The target was a C-type lysozyme inhibitor domain-containing protein from Vibrio nereis.

Target sequence: MNSKWLTVGALASFVVGCAQSQHKTEYLTYHCEAEKSFEVAYFPEKESAILRVSGQPYPLIQVPSGSGARYILDDKTTAENAITLYTKGNEARLELEQSVYKNCKTD

Starting nanobody, numbered sequentially along the chain: QVQLQESGGGLVQAGGSLRLSCAVSGITVSDALMYWYRQAPGKQRELVAIILSSGNTFYADSAKGRFTISRDNTKNTVYLQMDNLKPEDTAVYYCNAALRTDSYWGQGTQVTVSS

Co-folded model of the target and the binder:
Amino acid sequence: MNSKWLTVGALASFVVGCAQSQHKTEYLTYHCEAEKSFEVAYFPEKESAILRVSGQPYPLIQVPSGSGARYILDDKTTAENAITLYTKGNEARLELEQSVYKNCKTD
Amino acid sequence: QVQLQESGGGLVQAGGSLRLSCAVSGITVSDALMYWYRQAPGKQRELVAIILSSGNTFYADSAKGRFTISRDNTKNTVYLQMDNLKPEDTAVYYCNAALRTDSYWGQGTQVTVSS
């Protein structure tokens, strides 16, 4: 019985060095009431995020908030596409126009 | 009732330029978020550019510095000016509008960039 293939997987378990592989944007999935969901990628150094709802990306900027974090669509002229994302811990609430995604949680 | 019609695609040599147009009816482009996407053969559709209702713009990294999204509200039309085209820009380009919770798509226009 030759176990070399088993040990090859285990012996390569530690790769030391800079992560020079591609860096993909990490999206967190939020699951909400009524089987609704959305995804968010956060960019803390830029005080921004990208929201995806049904695959559609929305660039958001972080604005001051008294509790948790608040992100809005950078739209100066109309409320018709108003988007506000509130987050606190692993919880979120999304206001997308007249729709509200309630009790949203990520892992 | 909402229709998006792309035009302006075609064959162009590397280093060349094209301007795509997206003529919109049924909604007002200044009320919507307008997107350009592209899809190369065998690849997933990817975002190219966004123009917000405010007029603010956002570009994917692949488009920055070469592509410009703009809007003419009197013609209800969105444009994508593509300069310094490369073979990897070869794709079908799609116009997309997001308004409220609705999303509307055009049928696409082919851009082919030869080396």
């Amino acid at each position: 019985m030759n176990s070399k293939w088993l040990t090859v997987g285990a012996l390569a378990s530690f790769v030391v060095g800079c992560a020079q592989s591609q860096h993909k944007t990490e999206y967190l999935t939020y699951h909400c009431e009524a089987e609704k969901s959305f995804e968010v990628a956060y960019f803390p150094e830029k005080e921004s995020a990208i929201l995806r709802v049904s695959g559609q990306p929305y660039p958001l900027i972080q604005v001051p908030s008294g509790s948790g974090a608040r992100y809005i669509l950078d739209d100066k002229t109309t409320a018709e596409n108003a988007i506000t994302l509130y987050t606190k811990g692993n919880e979120a609430r999304l206001e997308l126009e007249q729709s509200v995604y309630k009790n949203c949680k990520t892992d | 009732q909402v229709q998006l019609q792309e035009s302006g695609g075609g064959l162009v040599q590397a280093g060349g330029s094209l301007r795509l147009s997206c003529a919109v009816s049924g909604i007002t482009v200044s009320d919507a978020l307008m997107y350009w996407y592209r899809q190369a053969p065998g690849k997933q559709r990817e975002l190219v550019a966004i123009i917000l209702s405010s007029g603010n713009t956002f570009y994917a990294d692949s488009a920055k510095g070469r592509f410009t999204i703009s809007r003419d509200n009197t013609k209800n039309t969105v444009y994508l000016q593509m300069d310094n085209l490369k073979p990897e820009d070869t794709a079908v380009y799609y116009c997309n509008a997001a308004l409220r919770t609705d999303s509307y798509w055009g049928q696409g226009t082919q851009v082919t960039v030869s080396s």

All structures and outcomes here were computed, and none was measured at the bench.

Round 1 made A98F in CDR3, and predicted affinity decreased relative to the starting design. The alanine had only grazed target Q56 and N81. With phenylalanine there, the nanobody had no reliable placement, perhaps because the ring was too bulky for the space. The starting design remained the baseline.

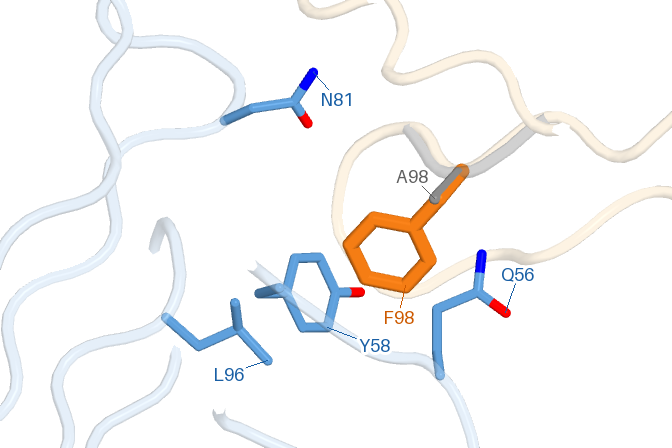
A98F laid onto the earlier pose near target Q56, Y58, N81 and L96, with the old side chain gray, the new one orange and target residues blue. Here and below, any dashes link polar atoms that lie close in one sampled model; the text counts only contacts that most of the models share.

With A98D in round 2, the nanobody was predicted to bind better. The aspartate hydrogen-bonded to target Q56 and Y58 and rested against Y58. The pose shifted, and binder R100 picked up salt bridges to target D75 and E97. A short carboxylate probably suited the site because it could accept hydrogen bonds from the amide and the phenol, which alanine's methyl could not. A98D entered the baseline.

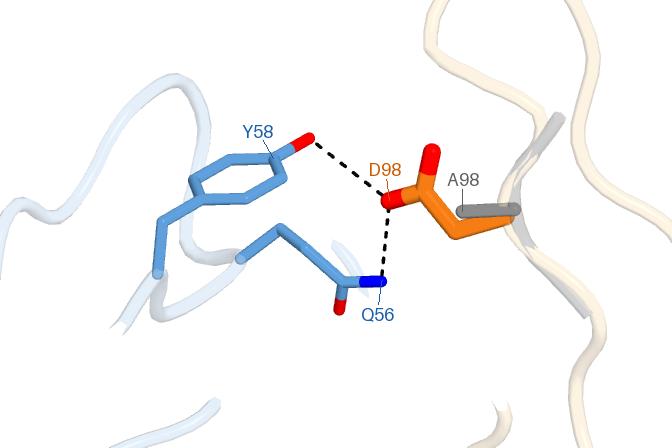
A98D with target Q56 and Y58, the old binder laid onto the new pose.

Round 3 examined L99R/T101F/S103Q, all in CDR3, and predicted binding was enhanced. Neither T101 nor S103 had held a lasting contact. Now F101 lay against target Y58, N81 and I83, and Q103 against target Q56, while position 99 merely traded a faint touch on target E97 for one on N81. The pose moved, costing binder R100 its salt bridge to target D75 and its packing on E97. Covering a tyrosine and an isoleucine with an aromatic ring was a plausible source of the gain, though no edit was tested alone. All three were kept.

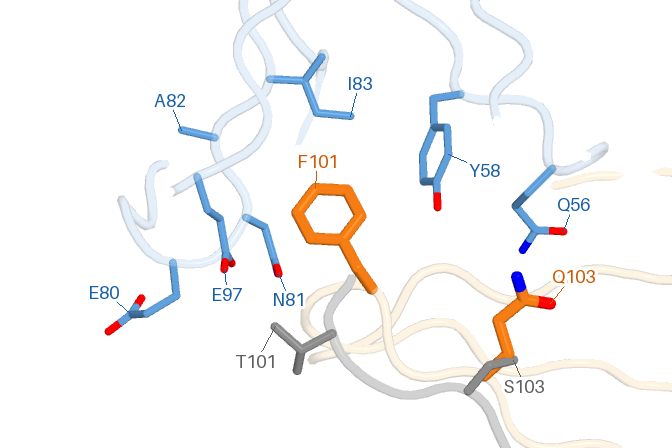
T101F and S103Q with target Q56, Y58, E80, N81, A82, I83 and E97.

Following D98A/F101V/Q103K in round 4, predicted affinity fell sharply, and no dependable pose emerged. The edits removed the carboxylate that bonded to target Q56 and Y58, shrank the ring beside Y58 and I83, and put a positive charge next to Q56. Their shares of the loss could not be separated, and the baseline stood.

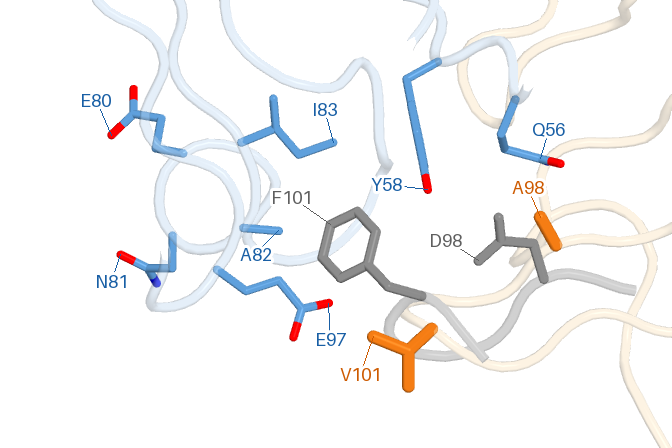
F101V and D98A with target Q56, Y58, E80, N81, A82, I83 and E97.

With D31Y/L52R in round 5, the nanobody was predicted to bind far worse. In CDR1, Y31 reached target T77, where the aspartate had made no stable contact. In CDR2, R52 kept leucine's contact with target P59, added L73 and D74, and hydrogen-bonded to the D74 backbone. The pose shifted, and binder F58 left target P59 for F43. These contacts looked reasonable and did not explain the drop. The pair was discarded.

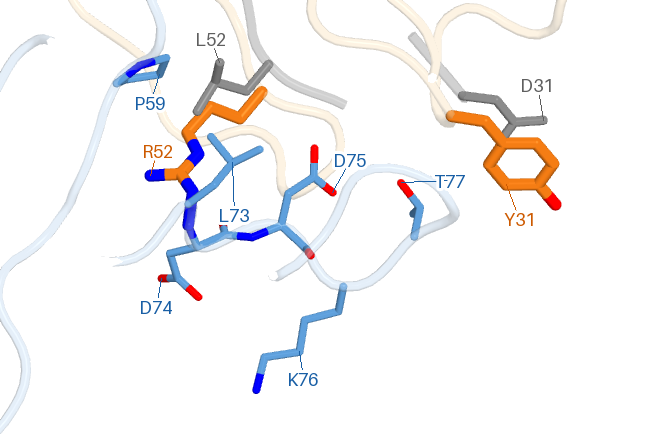
L52R and D31Y with target P59, L73, D74, D75, K76 and T77.

Round 6 tested F58W/D98K, which greatly diminished predicted binding and left no credible pose. Binder F58, in CDR2, had rested on target P59, where tryptophan would need more room. Lysine at 98 replaced a short hydrogen-bond acceptor with a long, positive donor, a likely mismatch for target Q56 and Y58. Either could have been responsible, and neither was kept.

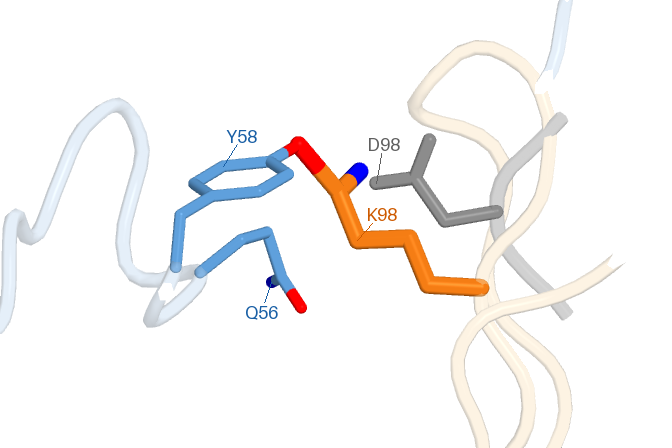
D98K with target Q56 and Y58.

Predicted affinity dropped steeply after S54G/F58Y/D98E in round 7. In a shifted pose, G54 made a backbone hydrogen bond to target D75, where serine had only brushed the loop, and the ring at binder position 58 moved from target P59 to I50. E98 retained aspartate's hydrogen bonds to target Q56 and Y58. Its extra length may have displaced the nanobody, but the contacts gave no clear cause. The baseline was unchanged.

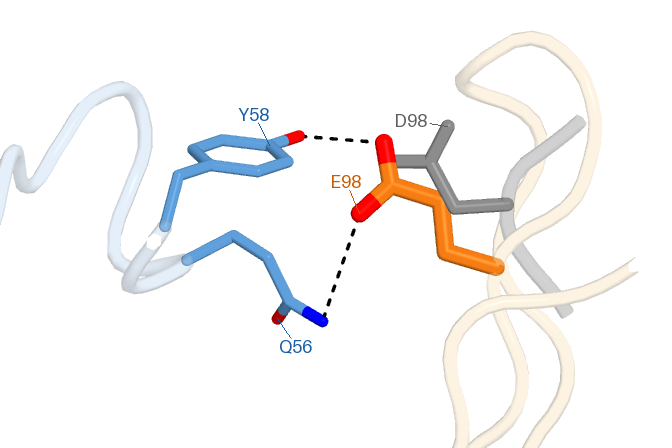
D98E with target Q56 and Y58.

With L33I/D98G in round 8, the nanobody was predicted to bind about equally well. Glycine gave up the aspartate's contacts, and CDR1 residue 33 moved from target Y58 to P59 and L73. In the new pose, binder T57 made a backbone hydrogen bond to target K46, and binder F58 lay against F43 and K46, although binder S53 lost its bond to target D75. These gains may have offset the losses, so D98 was apparently dispensable in at least one arrangement. The edits were not adopted.

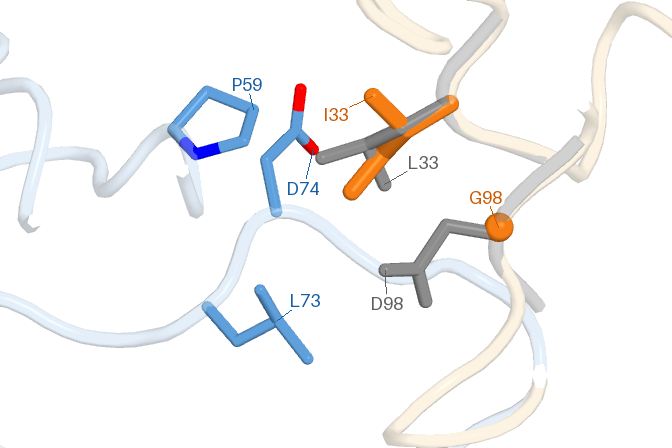
L33I and D98G with target P59, L73 and D74, the old binder laid onto the new pose.

Round 9 examined Y35L/S54M, and predicted binding was much weakened, with no trustworthy placement. Binder Y35, in CDR1, had lain against target Q56 and P57 and hydrogen-bonded to the P57 backbone, a bond that leucine's side chain could not make. Methionine at 54 also put a long, greasy group beside the charged target D74, D75 and K76. Both edits were dropped.

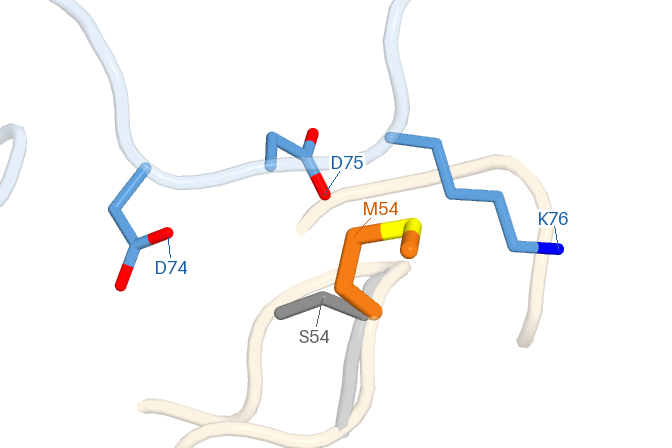
S54M laid onto the earlier pose near target D74, D75 and K76.

Following S30N/I50W/F101Y in round 10, predicted affinity decreased greatly, and the model found no convincing pose. Binder S30 had made no regular contact. Binder I50, in CDR2, had sat against target P57 and P59, where tryptophan may have been too large, and tyrosine at 101 added a hydroxyl to the ring beside target Y58 and I83. No single culprit could be named, and the baseline held.

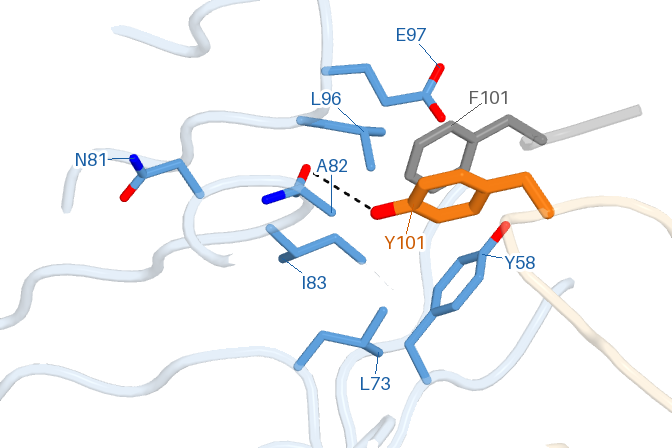
F101Y with target Y58, L73, N81, A82, I83, L96 and E97.

With D31I/S53A in round 11, the nanobody was predicted to bind better. I31 lightly touched target T78 and E80, and A53 bonded to target D75 through its backbone in place of serine's side-chain bond. Nearby, binder S54 gained a hydrogen bond to D75 and binder N56 one to the target D74 backbone, while binder L52 left target P59. Removing a negative charge near this acidic loop may have helped, as may the rearranged CDR2 bonds. Both edits joined the baseline.

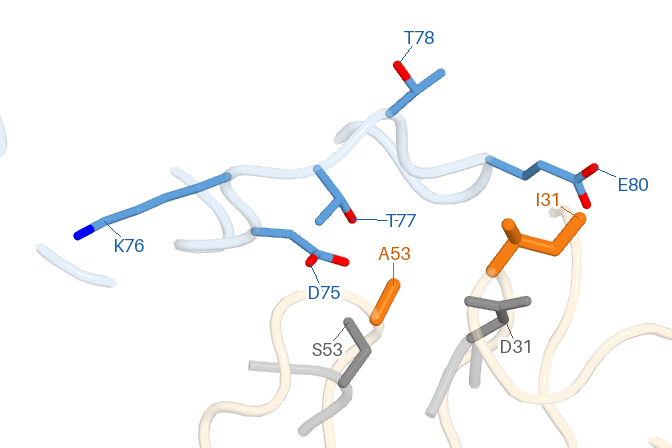
S53A and D31I with target D75, K76, T77, T78 and E80.

Round 12 tried I31T/A53S/D98S, which strongly reduced predicted binding. T31 only skimmed target D75, K76 and T77. S53 rested on K76 without alanine's backbone bond to D75, and binder S54 lost its side-chain bond to D75 too. S98 kept none of aspartate's bonds to target Q56, Y58 and N81. Loosening CDR2 and CDR3 together probably cost too much, and the set was rejected.

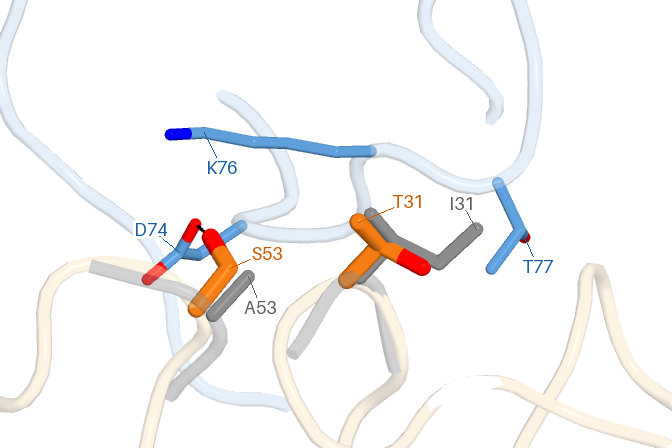
A53S and I31T with target D74, K76 and T77, the old binder laid onto the new pose.

Predicted affinity increased after L33V/L52T in round 13. Residue 33 moved from target Y58, L73 and N81 to P59 and D75. Residue 52 left target L73 and D75 for P59 and D74, and its new hydroxyl-bearing side chain hydrogen-bonded to D74. As the pose shifted, binder A53 and S54 gave up backbone bonds to D75, but binder I31 paired backbone to backbone with target K76 and T77. The smaller side chains may have let this target loop settle closer to CDR1. The pair was carried into the baseline.

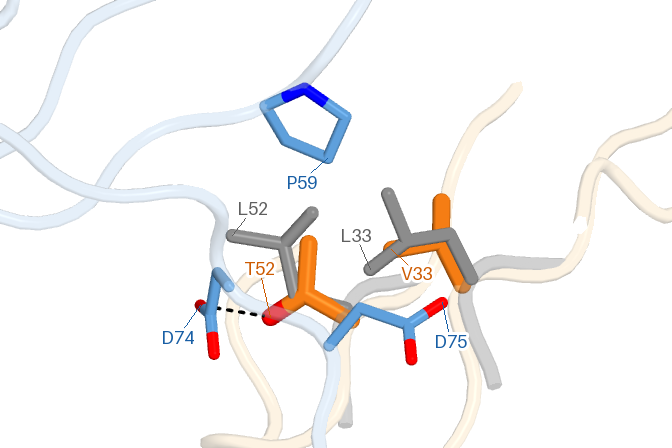
L33V and L52T with target P59, D74 and D75, the old binder laid onto the new pose.

With S54D/R100N in round 14, the nanobody was predicted to bind much worse. Binder S54 had been hydrogen-bonding to target D74, whereas aspartate made no lasting contact, plausibly because like charges repelled. Binder R100 had formed salt bridges with target E80 and E97, but the neutral, shorter asparagine only grazed target S67 and K88. The pose changed, and framework K64 lost its bonds to target H23 and T25. Both edits worsened the charge match, and neither was retained.

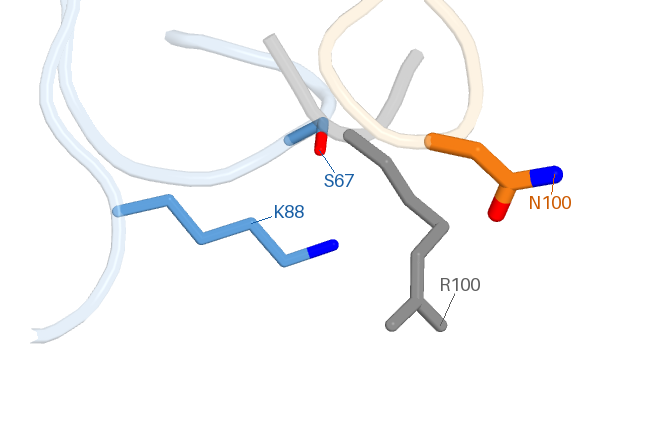
R100N with target S67 and K88, the old binder laid onto the new pose.

Round 15 examined F58K/Y59N in CDR2. Predicted binding was severely diminished, and the pose became uncertain. Binder F58 had nestled among target F43, K46, I50 and P59, while binder Y59 had hardly reached target T25. Replacing the ring with a positive charge on a largely hydrophobic patch, beside another lysine, seemed the likelier problem, though it was not isolated. The baseline stayed.

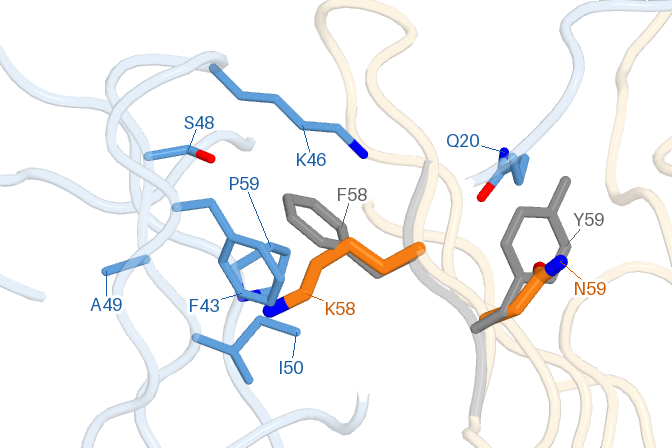
F58K and Y59N laid onto the earlier pose near target Q20, F43, K46, S48, A49, I50 and P59.

Following T52Y/F101L in round 16, predicted affinity fell a long way, with no reliable complex. Tyrosine brought a large ring to where threonine had fitted against target P59 and bonded to D74. Leucine replaced the flat ring that had spanned target Y58, A82, I83, L96 and E97. Crowding at one site or poorer coverage at the other could have explained it. The edits were set aside.

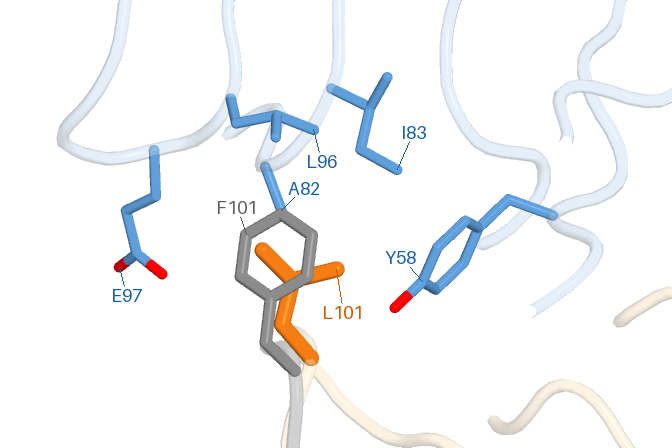
F101L with target Y58, A82, I83, L96 and E97.

With Y35F/A53E/F101V in round 17, the nanobody was predicted to bind far worse. F35 still touched target P57 but lacked the hydroxyl that had bonded to its backbone. E53 brought a negative charge to the acidic target loop and kept only the contact with K76, losing the backbone pairing with D74. V101 no longer engaged the target, and binder I31 lost its hold on target K76. With several anchors weakened at once, the baseline again stood.

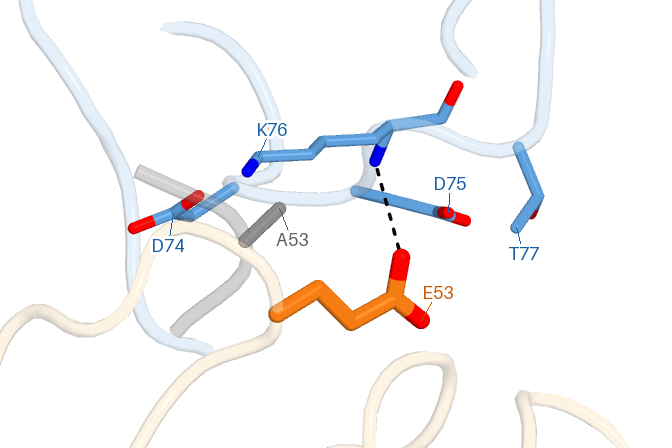
A53E with target D74, D75, K76 and T77.

The best design overall came from round 13 and carried D31I/L33V/L52T/S53A/A98D/L99R/T101F/S103Q. It was predicted to bind far better than the start, with a confidently modelled interface.

Final sequence: QVQLQESGGGLVQAGGSLRLSCAVSGITVSIAVMYWYRQAPGKQRELVAIITASGNTFYADSAKGRFTISRDNTKNTVYLQMDNLKPEDTAVYYCNADRRFDQYWGQGTQVTVSS

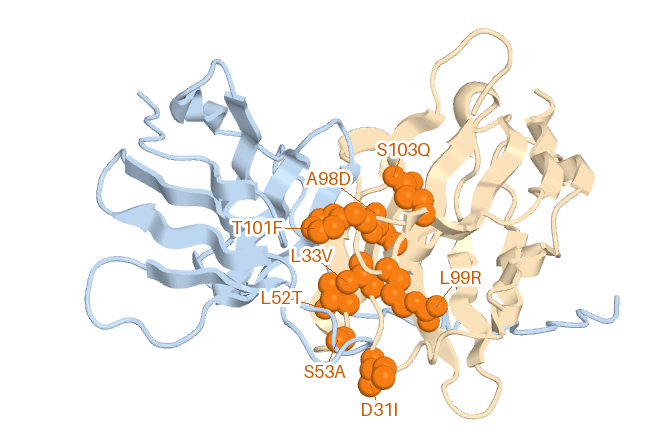
The whole final complex, with the target pale blue, the binder pale orange and side chains that differ from the start as orange spheres.

In CDR3, the predictions favored a short acidic side chain at binder position 98 for target Y58, arginine at 100 for target E80 and E97, and phenylalanine at 101 for the patch around target Y58, I83 and L96. Along the target strand carrying P57 and P59, they favored binder Y35 with its hydroxyl, a medium aliphatic residue at 50, and phenylalanine at 58, which also reached target F43, K46 and I50. Facing target D74 to T77, they favored compact, uncharged binder residues: I31 and A53 pairing through their backbones, V33 packing, and T52 and S54 offering hydroxyls to D74.

They disfavored phenylalanine at binder position 98. Designs also fared poorly when they had large side chains at 50 or 52, acids at 53 or 54, lysine at 58 or 98, or replacements for Y35, R100 or F101. Those changes were always made in combination, so the case against any one of them remained an inference.